Interviewer: The target is a metallopeptidase family protein from Verrucomicrobiota, and its sequence is MNFKQMVSRAEQISQKTLEELPPEVRSAVAEVPIFFEAVPSDRDVEDGIDPETLGLFDPGPEAAPMTCIRLWLENIRCEAEEAGTTFDEEVRVTLLHEIGHLLGWDEDEVEDRGLA
The binder is an antibody Fv, with VH and VL each numbered sequentially from one: VH: EVQLVESGGGLVQPGGSLRLSCAASGYTSHTGFTHWVRQAPGKGLEWVARVRMYRGTTSYNQKFKGRFTLSVDNSKNTAYLQMNSLRAEDTAVYYCARNQLAWWGQGTLVTVSS VL: DIQMTQSPSSLSASVGDRVTITCRSSQSIYNEYYGDLLHWYQQKPGKAPKLLIYTASKLQSGVPSRFSGSGSGTDFTLTISSLQPEDFATYFCSQSLNSRYTFGQGTKVEIK
Every structure and every verdict here is a prediction model's reading of the interface; nothing was measured in a lab. The first step combines three swaps: VH S59→L, VL Y33→F and VL Y54→S. What happens?

Designer: Predicted binding is greatly improved, so all three are carried forward. In CDR-L1, Y33 packs against the target's A38, V39 and E74; F33 keeps those and adds F3 and M6. Losing the hydroxyl probably suits these mostly nonpolar neighbors. The other two change little: VH L59, in CDR-H2, stays at the fringe of E82, as S59 was, and VL S54, in the framework, gives up a slight contact with E46. The swaps came together, so none can claim the gain.

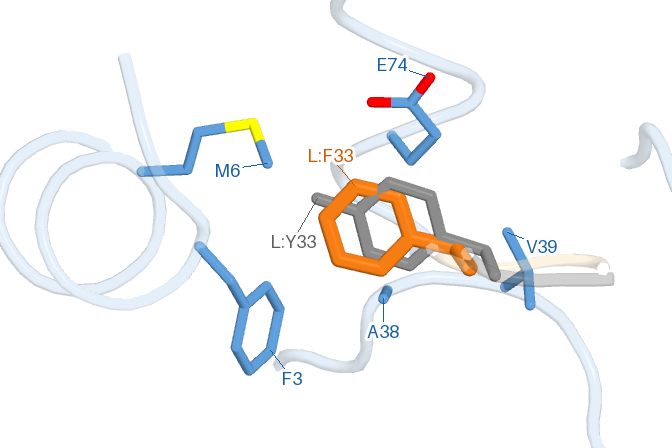
Close-up of VL Y33→F with target residues F3, M6, A38, V39 and E74; the old side chain is gray, the new one orange and the target blue. Dashes in these pictures mark polar contacts in a single prediction; only those that persist from model to model count as bonds in the text.

Interviewer: On that design, VL S99→R puts a long, charged side chain in CDR-L3. Does it help?

Designer: Predicted binding is essentially unchanged, and S99 stays. The serine hydrogen-bonds the target's E52. The arginine reaches further: it hydrogen-bonds N75 and the backbone of E52, packs on E52 and C78, and forms a salt bridge with E79. Meanwhile VH R52 loses its own salt bridge with E79 and pairs with E90 instead. The gains and losses may roughly cancel, since two positive side chains are drawing on the same acidic patch.

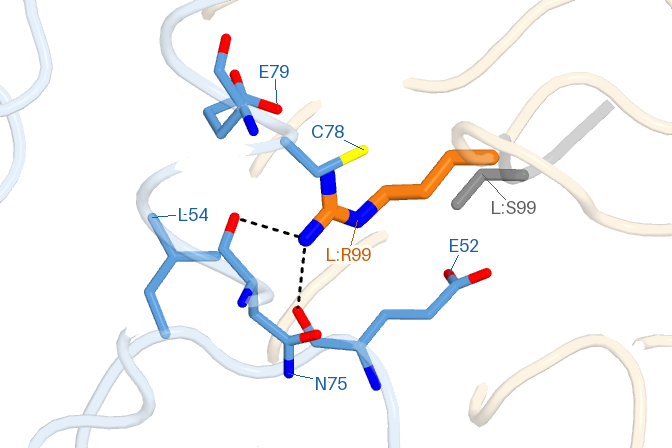
Close-up of VL S99→R with target residues E52, L54, N75, C78 and E79.

Interviewer: Now three swaps in one step: VH G32→A, VH F33→Y and VL F33→G.

Designer: Predicted binding is greatly reduced, and the model can't place the new side chains with confidence. Before the swaps, VH G32 only grazes D50, while VH F33, also in CDR-H1, packs on E52 and hydrogen-bonds D50 through its backbone. VL F33 covers F3, M6, A38, V39 and E74. Glycine has no side chain to cover that patch, which is a likely part of the loss, but the step doesn't separate the three. The best design so far stands.

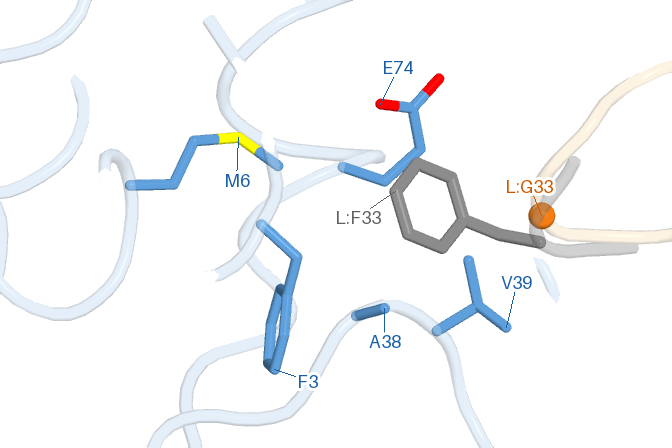
Close-up of VL F33→G, laid onto the earlier design's pose, with target residues F3, M6, A38, V39 and E74.

Interviewer: VH Y54→F, in CDR-H2, is made alone. What does removing that hydroxyl do?

Designer: Predicted binding is improved, and F54 joins the best design so far. Y54 packs on L54 and H97 of the target and hydrogen-bonds T94. F54 gives up that hydrogen bond and the contact with L54, and packs on V93 and H97. The less polar ring probably sits more comfortably beside V93, enough to outweigh the lost bond.

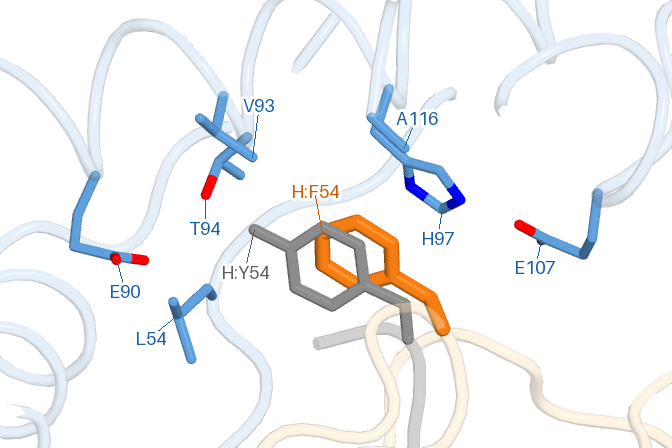
Close-up of VH Y54→F with target residues L54, E90, V93, T94, H97, E107 and A116.

Interviewer: Suppose both rings regain their hydroxyls, VH F54→Y and VL F33→Y, along with VL N98→S in CDR-L3.

Designer: Predicted binding is greatly reduced, with no trustworthy placement for the new side chains. At stake are the packing of VH F54 on V93 and H97 and that of VL F33 on F3, M6, A38, V39 and E74. N98 has only slight contact with R77, C78 and E82. The added polarity may suit the two greasy sites poorly, though the swaps can't be told apart. None is kept.

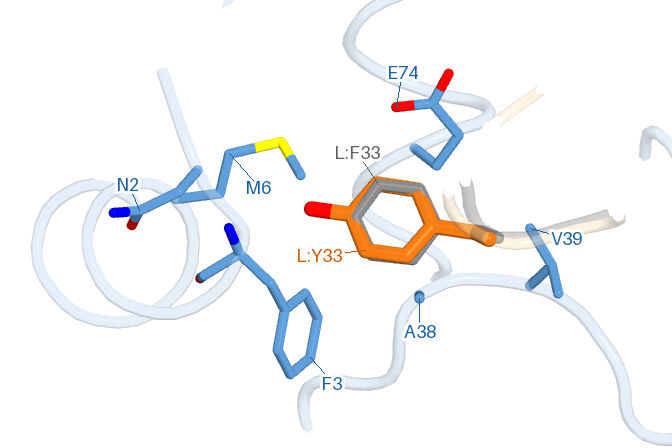
Close-up of VL F33→Y, laid onto the earlier design's pose, with target residues N2, F3, M6, A38, V39 and E74.

Interviewer: The next step changes VH T31→R and G32→N in CDR-H1, plus VL S96→Q in CDR-L3.

Designer: Here too, predicted binding is greatly reduced, and the new contacts can't be read. The original residues touch the target only lightly: T31 near T53, L54, G55, H97 and E98, G32 near D50 and T53, and S96 near E52. Those contacts don't explain so large a drop. Crowding at G32, which has no side chain to begin with, is one possibility. The best design so far is untouched.

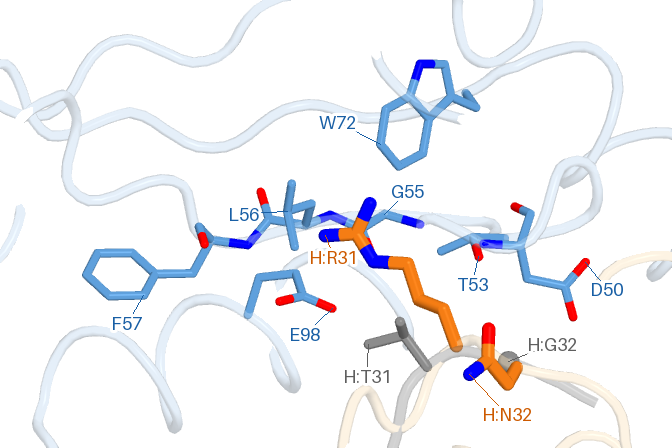
Close-up of VH T31→R and G32→N, laid onto the earlier design's pose, with target residues D50, T53, G55, L56, F57, W72 and E98.

Interviewer: What about VH N99→Y in CDR-H3, VL K58→A in CDR-L2 and VL Y101→R in CDR-L3, all at once?

Designer: The set leaves predicted binding greatly reduced, and it is dropped. N99 packs on D50 and hydrogen-bonds the backbone of G48; K58 packs on D42 and forms a salt bridge with it; Y101 hydrogen-bonds E52. The replacements have no confident placement. Uncharged alanine cannot pair with D42, which probably hurts, but how much each swap costs is unknown.

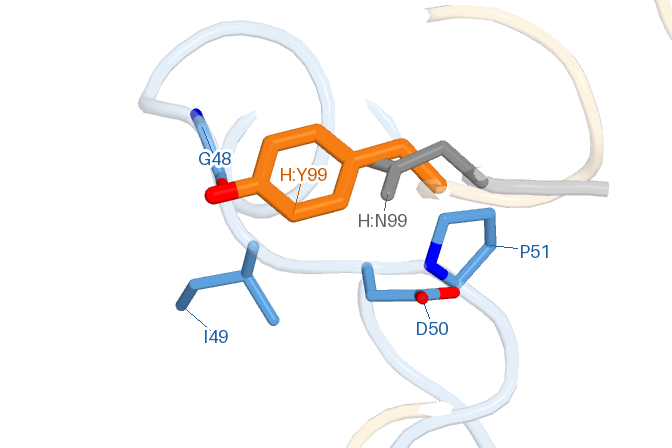
Close-up of VH N99→Y with target residues G48, I49, D50 and P51.

Interviewer: VH T31→M is tried by itself, a longer and greasier side chain in CDR-H1.

Designer: Predicted binding is unchanged, give or take, so T31 remains. Where the threonine made only slight contact, M31 packs on L54, T94 and H97. Elsewhere, VH H30 gains a hydrogen bond to E107 and VH R50 a salt bridge with E82, while VL N31 loses its hydrogen bond to E74. The contacts don't show why the added packing brings no benefit.

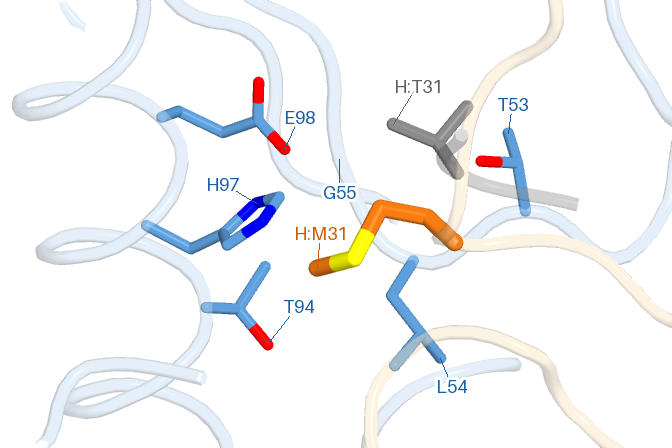
Close-up of VH T31→M with target residues T53, L54, G55, T94, H97 and E98.

Interviewer: Then VH G32→W, VH R55→V and VL Y34→R, touching CDR-H1, CDR-H2 and CDR-L1.

Designer: Predicted binding is reduced, and the set is rejected. R55 has a salt bridge with E90 and packs on V93; V55 has no steady contact, as an uncharged side chain can't replace that pairing. VL Y34 hydrogen-bonds N75 and the backbone of P51. R34 loses both, keeps its packing on V39 and gains a salt bridge with E52. W32 merely grazes D50. The losses at R55 and Y34 are both plausible causes, and neither is isolated.

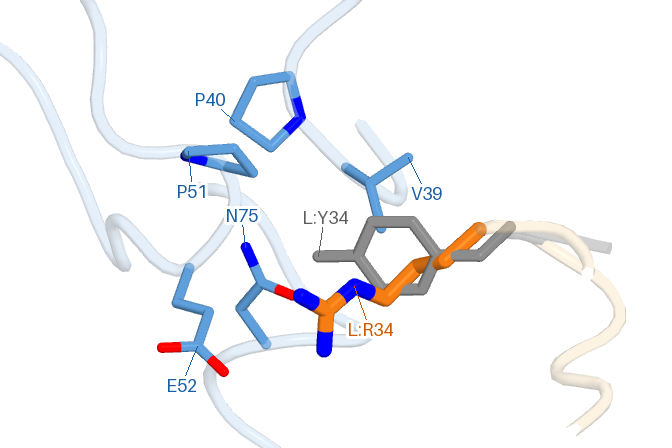
Close-up of VL Y34→R with target residues V39, P40, P51, E52 and N75.

Interviewer: The following step pairs VH L59→K with two CDR-L3 swaps, VL S99→N and VL Y101→F.

Designer: Predicted binding is greatly reduced, with the new side chains not confidently placed. In the best design so far, which stays as it is, L59 packs on E82, and both S99 and Y101 hydrogen-bond E52. Phenylalanine has no hydroxyl to keep the Y101 bond, a likely cost. Lysine's charge, opposite to that of E82, doesn't rescue the set.

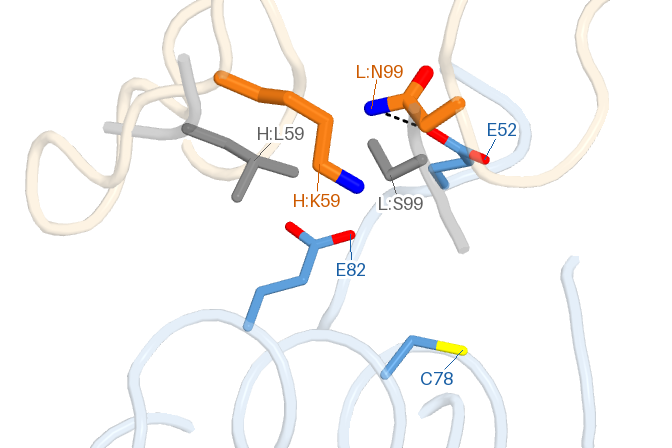
Close-up of VL S99→N and VH L59→K with target residues E52, C78 and E82.

Interviewer: VH Q100→G strips one side chain from CDR-H3. How does that fare?

Designer: Predicted binding is greatly reduced, and because this swap is alone, the drop belongs to it. Q100 packs on P51. G100, with no side chain to do so, only skims D50, P51 and E52. Its neighbor N99 shifts too, losing its packing on D50 and its bond to the backbone of G48 in exchange for a hydrogen bond to the backbone of D50. Q100 is retained.

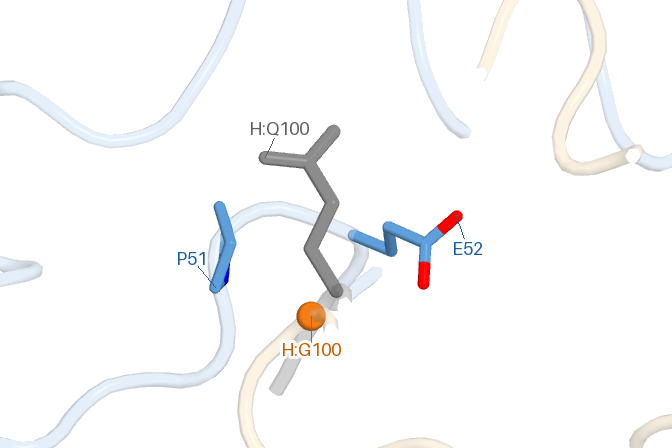
Close-up of VH Q100→G with target residues P51 and E52.

Interviewer: Next come VH W103→N in CDR-H3 and, in CDR-L3, VL N98→H and Y101→R.

Designer: Predicted binding is reduced, so the best design so far is kept. W103 packs on G48, and the smaller, non-aromatic N103 has no steady contact. R101 trades the tyrosine's hydrogen bond to E52 for a salt bridge with the same residue, while VL S99 loses its own bond there. H98 is as marginal as N98. Losing the tryptophan's packing may matter, but the step can't prove it.

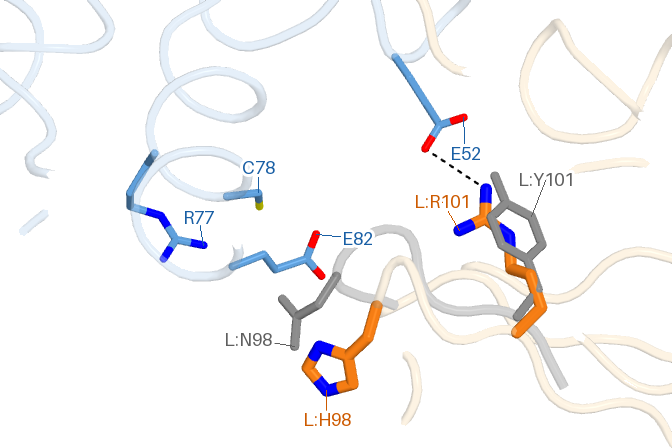
Close-up of VL N98→H and Y101→R with target residues E52, R77, C78 and E82.

Interviewer: VH F54→L keeps that CDR-H2 position greasy but removes the ring.

Designer: Predicted binding is reduced, and F54 stays. The phenylalanine packs on V93 and H97; the leucine holds H97, loses V93 and picks up H101. Since this swap is alone, it suggests that nonpolar character isn't enough here and that the aromatic ring counts.

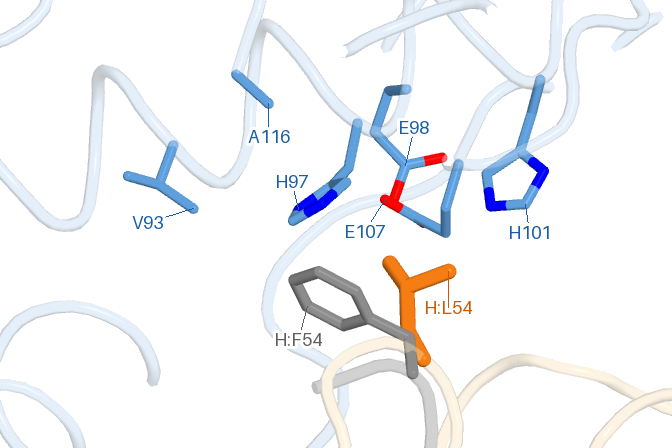
Close-up of VH F54→L with target residues V93, H97, E98, H101, E107 and A116.

Interviewer: And VL S99→N, this time without companions?

Designer: Predicted binding is greatly reduced, so the serine is kept. S99 hydrogen-bonds E52, whereas N99 only brushes E52, C78 and E82. The lost bond is the likeliest reason. Size alone doesn't account for it, because the much larger arginine was tolerated here. This swap could also explain much of the earlier drop when it was combined with VH L59→K and VL Y101→F.

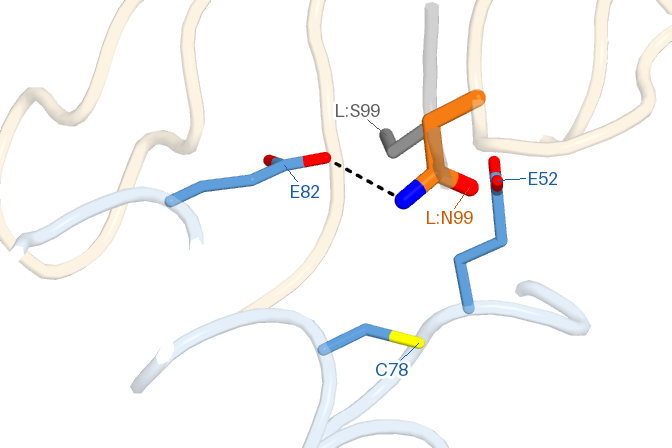
Close-up of VL S99→N with target residues E52, C78 and E82.

Interviewer: One more set: VH T31→S, VH N99→W and VL F33→Y.

Designer: Predicted binding is greatly reduced, and nothing is carried forward. Yet contacts increase in places. W99 packs on V45, G48, I49, D50 and P51, and Y33 keeps all the packing of F33 while hydrogen-bonding the backbone of F3. On the other side, N99's bond to the backbone of G48 disappears, as does the bond from VH F33's backbone to D50. S31 remains marginal. The contacts don't fully explain the result.

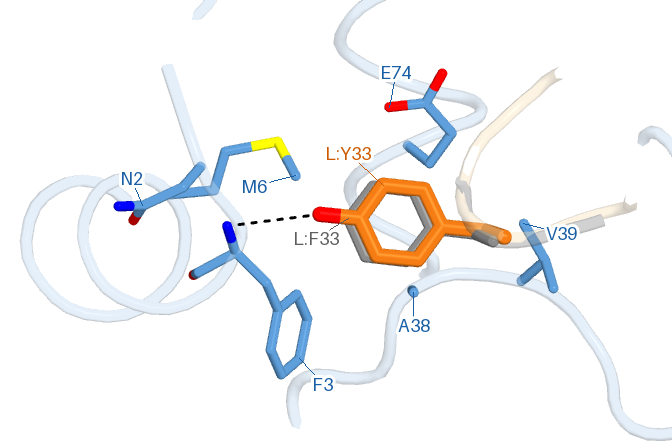
Close-up of VL F33→Y with target residues N2, F3, M6, A38, V39 and E74.

Interviewer: That was the last step. Which design finishes on top?

Designer: The one reached with VH Y54→F. It differs from the start by VH Y54→F and S59→L and VL Y33→F and Y54→S, and its predicted binding is greatly improved over the start: VH: EVQLVESGGGLVQPGGSLRLSCAASGYTSHTGFTHWVRQAPGKGLEWVARVRMFRGTTLYNQKFKGRFTLSVDNSKNTAYLQMNSLRAEDTAVYYCARNQLAWWGQGTLVTVSS VL: DIQMTQSPSSLSASVGDRVTITCRSSQSIYNEFYGDLLHWYQQKPGKAPKLLISTASKLQSGVPSRFSGSGSGTDFTLTISSLQPEDFATYFCSQSLNSRYTFGQGTKVEIK

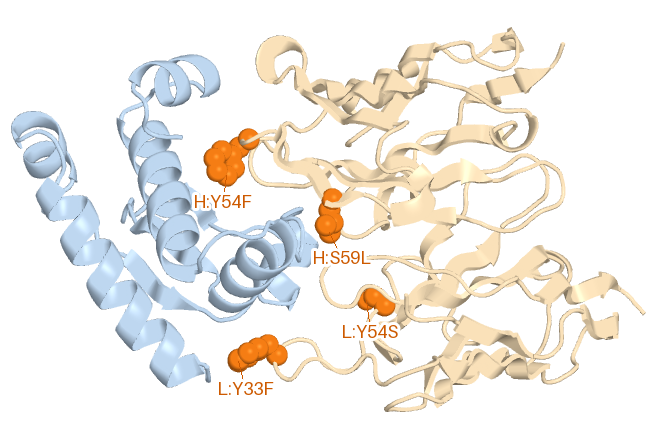
The whole final complex, with the target pale blue, the binder pale orange and the side chains that differ from the start as orange spheres.

Interviewer: So what does this target want from a binder?

Designer: The predictions favor greasy aromatic rings at two places. VH 54 wants phenylalanine against V93 and H97: tyrosine and leucine each do worse in single swaps. VL 33 also favors phenylalanine, against F3, M6, A38 and V39; every set that replaced it fell sharply, though it was never tested alone.

Around those rings the target is strongly acidic, and the binder answers with positive charge: VH R50, R52 and R55 near E79 and E90, VL K58 at D42, and VL R100 at E82. Losing R55 or K58 coincided with worse predictions, always alongside other swaps; R50, R52 and R100 were never changed.

The loop around G48 to E52 seems to want close-fitting, mostly polar partners. VH Q100 needs its side chain over P51, and VL S99 should keep its small hydroxyl: asparagine is costly, while arginine is merely no better. VH N99 and W103 and VL Y34 and Y101 are best left alone, though that evidence comes only from combined swaps.

Avoid filling VH G32, since every set that did so fared worse, again never in isolation. VH T31 is more forgiving, as methionine is neutral there. And don't count contacts as proof: extra packing or a new salt bridge often came with no predicted gain.